The target is the small ribosomal subunit protein uS19 from Latilactobacillus sakei subsp. sakei. The site we are looking at is a mostly helical surface near its N-terminus, where two stretches of the chain bring hydrophobic, polar and acidic side chains together.

Here is the target: MSRSLKKGPFADAHLLNKIEAQADSEKKQVIKTWSRRSTIFPSFIGYTIAVYDGRKHVPVFISDDMVGHKLGEFVPTRTFHGHGNDDKKTKAR

And here is the nanobody we start from: QLQLVESGGGLVQAGGSMRLSCAASRNIIYVRMGWHRQAPGKQRELVAKIVGDYINYADSVKGRFTISRDNTKNTVYLQMNSLKVEDTAVYYCAAFDYASARNYWGQGTQVTVSS

In silico complex, binder last:
């Protein structure tokens, strides 16, 4: 029965390290992360975390009602809209 | 709900070495572990802290003390070299659990450095 190995909440080490780097700071800077899959822990409340959406980092202020959700839930991924015209132009020009 | 037990303290001559251990009652994956110390008549001060791969030391111990961790044993160590009389203090293991935003403290272990 595989449900006995139920995953607990997850947070990427790189995100925790960035939070730790400014934990004692008077002035909190925006923390950039690519970790859309990290769970928002209670200790993240009050930080602004800029989450990558495939193009840029979008700032998200963490409030207590967000705890337990994944960071990526608050930042929609960029949808690929173009085909061959915008991002995949040939070098023949 | 996280219990911390320090060990390894005692008496040592100046210039000597000593290793402190702090055993945690559960895994410390999302836990900032650290050592603080309090000398007689002084405020408690941070000595060293570790979370993941990131380590920070107080200036007064840099180059002499090394913090490390063994996640398979849920244990954090403080290797103290080139000890000075002013390193005499009660050393406390401290933990901040990022997953719960809770702080935990051990009971402390006495380190006495004699000249």

No experiment stands behind what follows: the structures and the binding outcomes are all computed predictions. Numbering runs sequentially along each chain, without an antibody scheme.

At the outset, the binder's Tyr30, in CDR1, lies against the target's Phe10, Ala11, Leu16 and Phe41 and hydrogen-bonds to the Ala11 backbone. The binder's Arg32 and Lys49 both form salt bridges with target Glu20, and Lys49 also reaches Asp24. CDR3 covers the target from Phe41 to Ser43. Each mutant is made from the running best and compared with it.

We begin in CDR2 with G52N, and predicted affinity rises sharply. Glycine only grazes the target's Asn17, whereas asparagine hydrogen-bonds to it and rests against Ala13. A short amide seems well matched to another amide on the helix surface. This mutant becomes the running best.

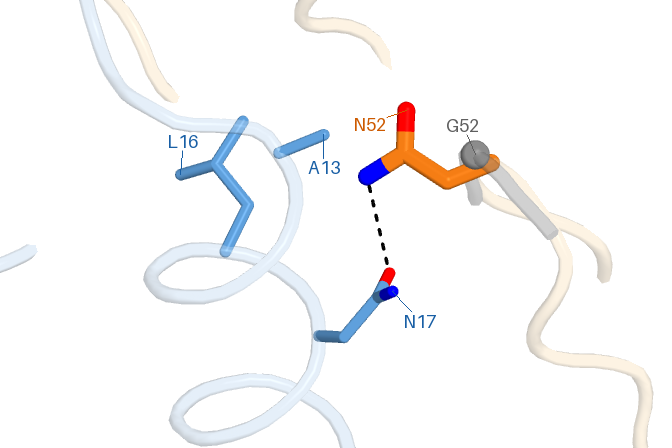
G52N beside target Ala13, Leu16 and Asn17, with the old side chain gray, the new one orange and the target's residues blue. Here and below, any dashes link polar atoms that lie close in one sampled model; the text follows the consensus of the predictions, so the two can differ.

Next comes Y30N/D53E, which is strongly disfavored by the calculation. Of the tyrosine's target partners, Asn30 keeps only Phe41, and the backbone hydrogen bond goes. Binder position 53 is marginal with either acid. Two contacts appear elsewhere, but the binder's Asn52 loses its bond to Asn17. Losing the aromatic ring is the likelier cause, though the swaps are not separated. We keep neither.

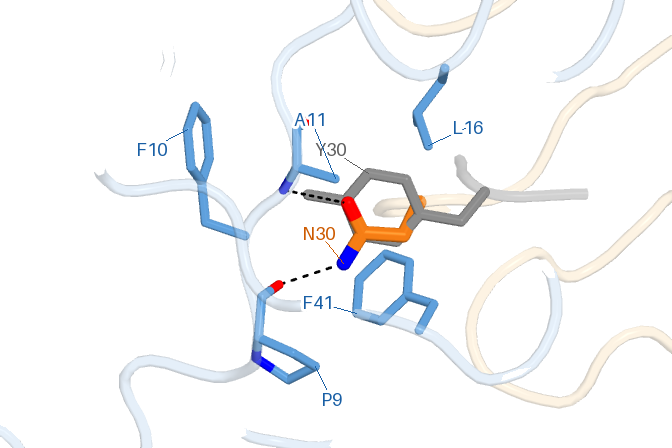
Y30N with target Phe10, Ala11, Leu16 and Phe41.

In CDR3, Y98I brings a large predicted loss. The binder's Tyr98 lies against target Leu16 and Ser43, hydrogen-bonds to Glu20, and bonds through its own backbone to Ser43. With isoleucine, the complex cannot be modelled reliably, so we have no new contacts to read. Hydrophobicity alone appears insufficient here.

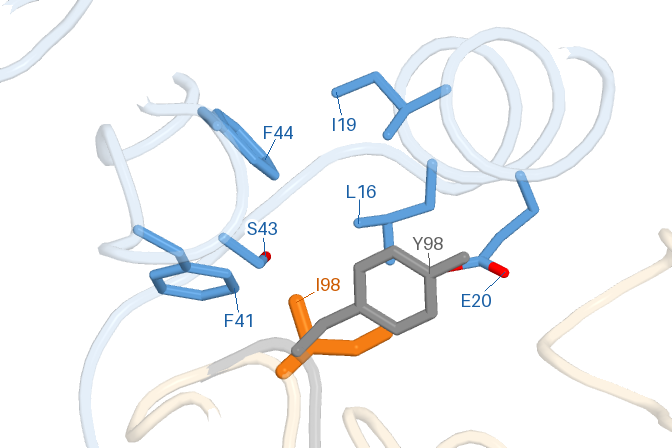
Y98I among target Leu16, Ile19, Glu20, Phe41, Ser43 and Phe44.

Y98T, at the same position, is predicted to impair binding severely. Again no dependable arrangement emerges. Threonine has a hydroxyl, but holds it close to the backbone, so it probably cannot stretch from the target's Ser43 to Glu20 as tyrosine does.

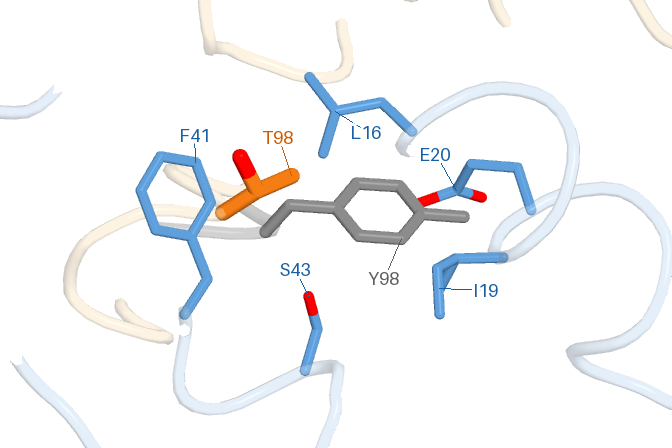
Y98T with target Leu16, Glu20 and Ser43.

The pair Y98N/A99F is predicted to be very damaging. It shortens the tyrosine to an amide and puts a ring where the binder's Ala99 touches target Phe41. The binder's placement becomes uncertain. Removing Tyr98 has already proved enough to do that, so we learn little about phenylalanine at 99, except that it offers no rescue.

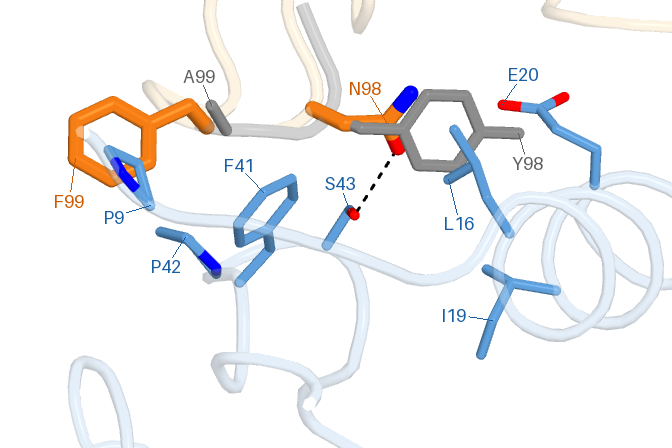
Y98N/A99F near target Pro9, Leu16, Glu20, Phe41 and Ser43.

Back in CDR2 we try V51H, and predicted affinity falls steeply. Valine sits against the target's Glu20. Histidine instead meets Leu16 and Asn17 and hydrogen-bonds to Asn17, while the binder's Asn52 loses its own bond to that residue. The ring may be competing with its neighbor for one partner. The running best still carries G52N alone.

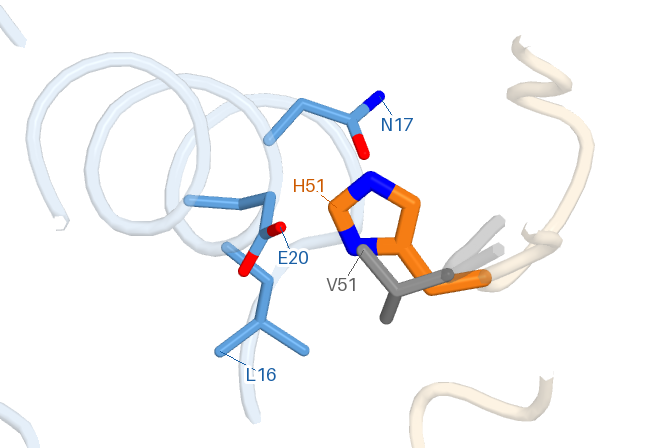
V51H beside target Leu16, Asn17 and Glu20.

Now take A99E/S100T in CDR3, which is predicted to improve binding. Glu99 keeps alanine's contact with target Phe41 and extends to Pro9, while position 100 only brushes Pro42, before and after. The binder's Tyr98 also picks up target Ile19. No new salt bridge appears, so the benefit may come from a closer fit, though we cannot assign it to either swap. Both are carried forward.

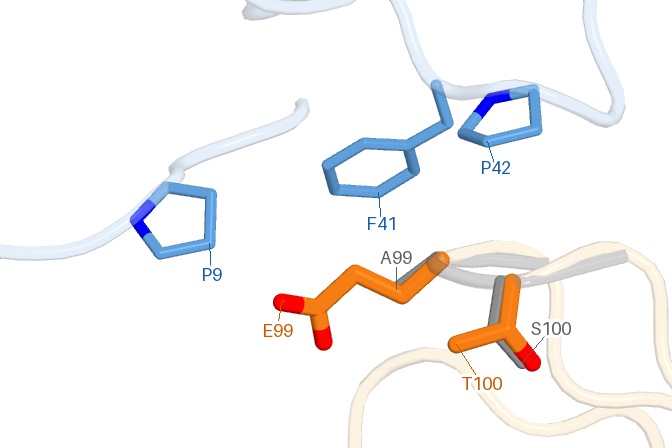
A99E/S100T with target Pro9, Phe41 and Pro42.

V51R is heavily disfavored by the calculation. Its own contacts look attractive: where valine simply touches target Glu20, arginine forms a salt bridge with it, lies along Leu16 and Asn17, and hydrogen-bonds to Asn17 and the Leu16 backbone. But look at the binder's neighboring residues. Lys49 loses its close packing with Glu20, and Asn52 loses both its contact with Ala13 and the hydrogen bond it now makes to that residue's backbone. Accommodating arginine apparently costs more than it returns.

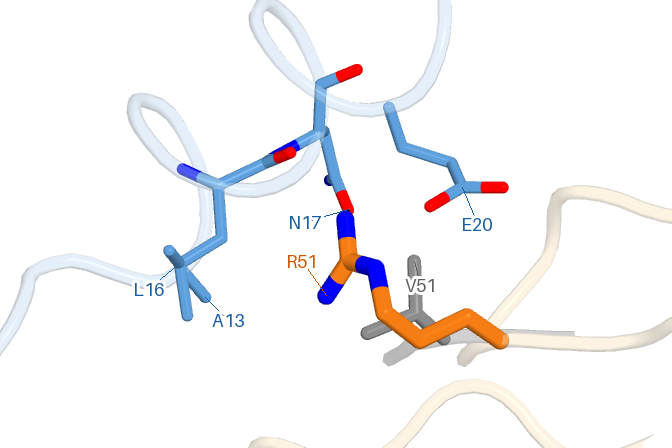
V51R with target Ala13, Leu16, Asn17 and Glu20.

With K49N/V51N we see a large predicted loss. These swaps remove the positive charge that pairs with the target's Glu20 and Asp24, along with the valine against Glu20, and no trustworthy model of the complex results. Neutral amides plausibly suit this acidic patch poorly, but each swap's share is unknown.

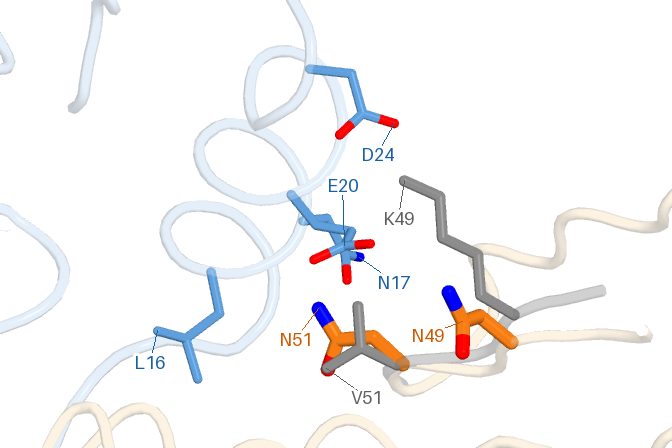
K49N/V51N near target Leu16, Asn17, Glu20 and Asp24.

V51A is predicted to impair binding, though less drastically. Alanine still touches target Glu20, yet the binder's Lys49 and Asn52 lose the same contacts as with arginine. This suggests that position 51 supports its neighbors, and that too little bulk unsettles them as well.

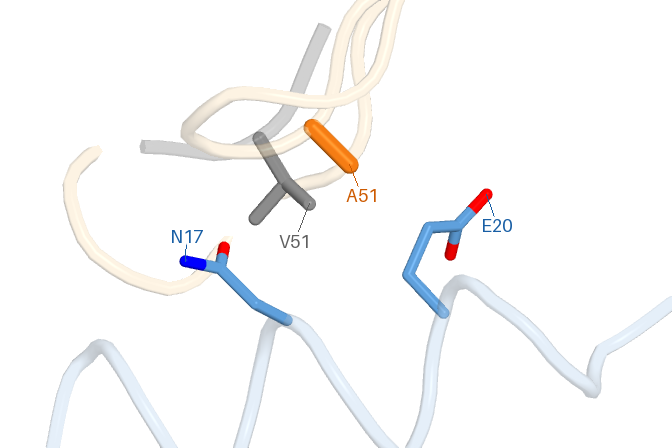
V51A beside target Asn17 and Glu20.

For N52V/E99A, predicted affinity falls a long way. Val52 touches the target's Ala13, Leu16 and Asn17 but cannot make asparagine's side-chain hydrogen bonds, and Ala99 gives up target Pro9. A new bond from the binder's Asp53 backbone to Asn17 does not make up the difference. Either swap could contribute, and both are dropped.

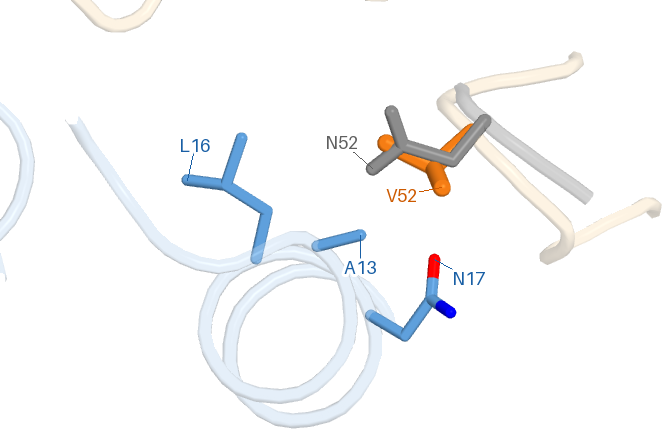
N52V with target Ala13, Leu16 and Asn17.

The reversion N52G is predicted to be highly damaging. Both hydrogen bonds, to the target's Ala13 backbone and to Asn17, disappear, leaving only a glancing contact with Asn17. This single swap mirrors our first mutant and indicates that the asparagine still matters after the CDR3 changes.

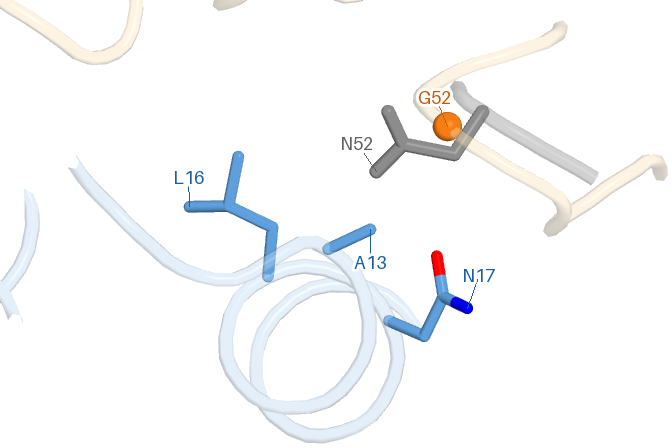
N52G with target Ala13, Leu16 and Asn17.

Then V51I, which is favored by the calculation. Isoleucine keeps valine's contact with target Glu20 and adds Leu16. Elsewhere in the binder, Tyr54 gains a hydrogen bond to Asp24, and Tyr98 gains one to the Glu20 backbone. One extra carbon on the same branched, nonpolar shape seems to fill the space without displacing the neighbors. This is our new running best.

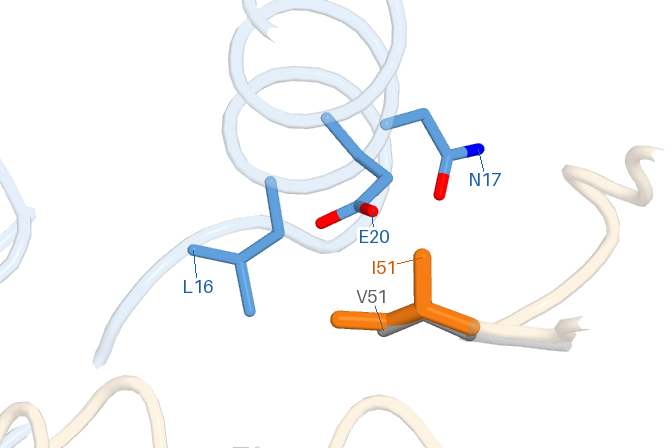
V51I beside target Leu16, Asn17 and Glu20.

Y54F, also in CDR2, is predicted to be tolerated, with essentially no change. Phenylalanine loses the hydrogen bond to target Asp24 but still lies across Asn17, Glu20 and Ala21. That bond therefore seems to be worth little, perhaps because water can serve as well. The running best keeps its tyrosine.

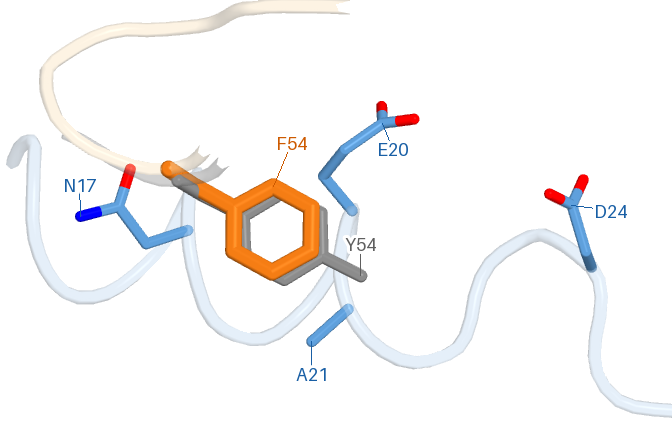
Y54F with target Asn17, Glu20, Ala21 and Asp24.

N52Y gives a large predicted loss. The ring reaches the target's Ala13 and Leu16, but both of asparagine's hydrogen bonds go, as does the bond from the binder's Tyr54 to Asp24. Well-placed polar atoms appear to count for more than surface area at this position.

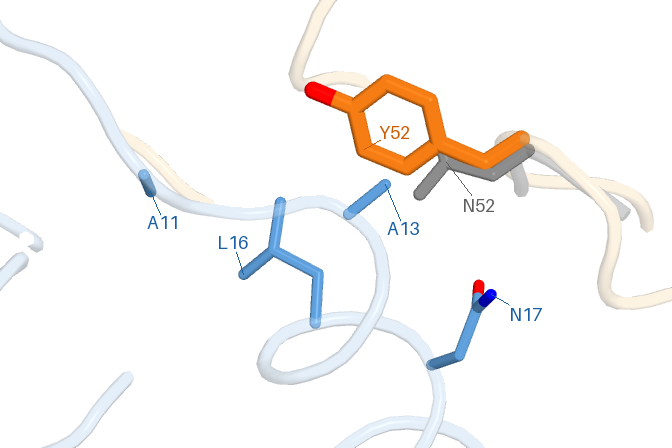
N52Y near target Ala11, Ala13, Leu16 and Asn17.

The calculation strongly disfavors the next mutant, Y30I/Y54F. It cannot place this binder with confidence. Since Y54F alone is neutral, suspicion falls on Y30I: isoleucine has no hydroxyl for the target's Ala11 backbone, and no flat ring to set against Phe10 and Phe41.

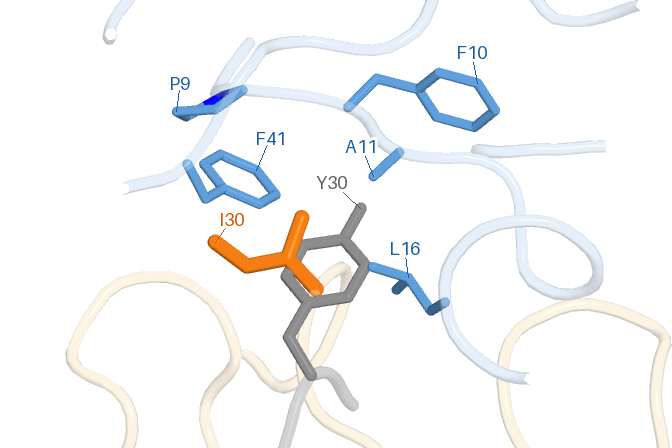
Y30I with target Phe10, Ala11, Leu16 and Phe41.

Y30D/Y98F is predicted to impair binding greatly. Asp30 retains only target Phe41 and brings a charge to a hydrophobic patch. Phe98 still fits against much of the same surface but loses tyrosine's hydrogen bonds to Glu20. CDR2 contacts also shift toward target Asn17, and the binder's Lys49 loses its salt bridge to Asp24. With so much changing, we cannot say what the Tyr98 hydroxyl is worth alone.

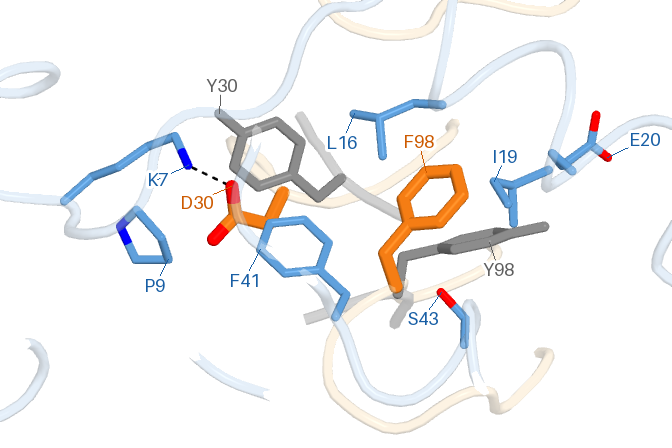
Y30D/Y98F among target Leu16, Ile19, Glu20, Phe41 and Ser43.

With T100I, predicted affinity stays about level. Isoleucine, like threonine, just skims the target's Pro42, so the chemistry of this side chain probably matters little to the interface. Threonine stays.

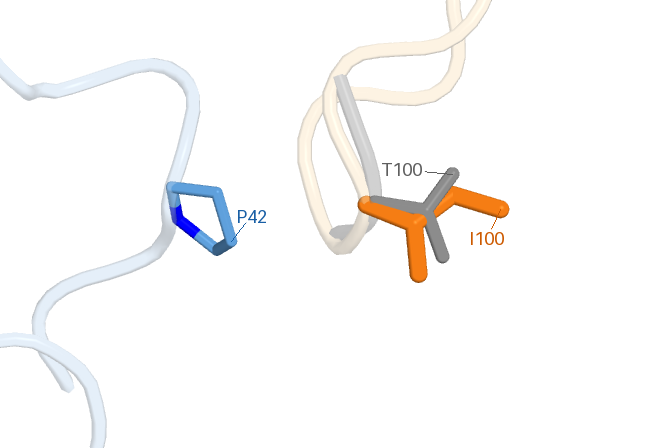
T100I beside target Pro42.

That leaves V51I/G52N/A99E/S100T as the best design overall, with a large predicted gain over the start and a confidently modelled interface.

Its sequence is: QLQLVESGGGLVQAGGSMRLSCAASRNIIYVRMGWHRQAPGKQRELVAKIINDYINYADSVKGRFTISRDNTKNTVYLQMNSLKVEDTAVYYCAAFDYETARNYWGQGTQVTVSS

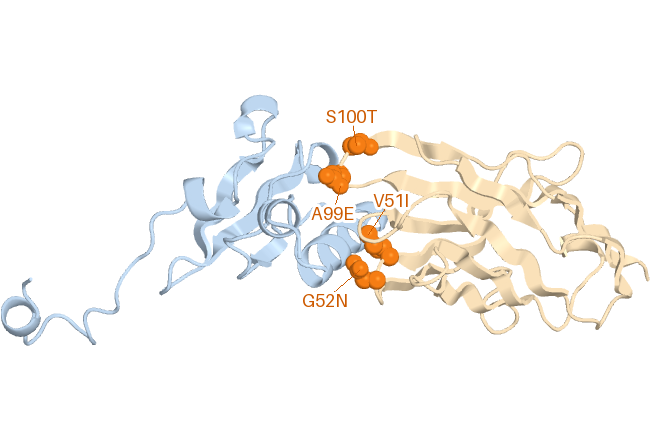
The whole final complex, with the target pale blue, the binder pale orange and the side chains that differ from the start as orange spheres.

So what does this target want from a binder? The predictions favor two aromatic anchors: Tyr30 on the target's patch of Phe10, Ala11, Leu16 and Phe41, and Tyr98 spanning Leu16, Glu20 and Ser43. Every mutant that replaces either one is strongly disfavored. Opposite the target's Glu20 and Asp24, the favored designs keep positive charge in Lys49 and Arg32, although Lys49 is never changed alone and Arg32 is never changed at all.

In CDR2, the predictions favor a medium-sized, branched hydrophobic residue at 51, with isoleucine ahead of valine, and a short hydrogen-bonding amide, asparagine, at 52. Either tyrosine or phenylalanine serves at 54. In CDR3, Glu99 and Thr100 are favored as a pair, with some freedom at 100. The calculations argue against alanine or bulky polar residues at 51, and against glycine or a large ring at 52. They also argue against judging a swap by its own contacts, because on this surface a side chain can gain several while costing its neighbors theirs.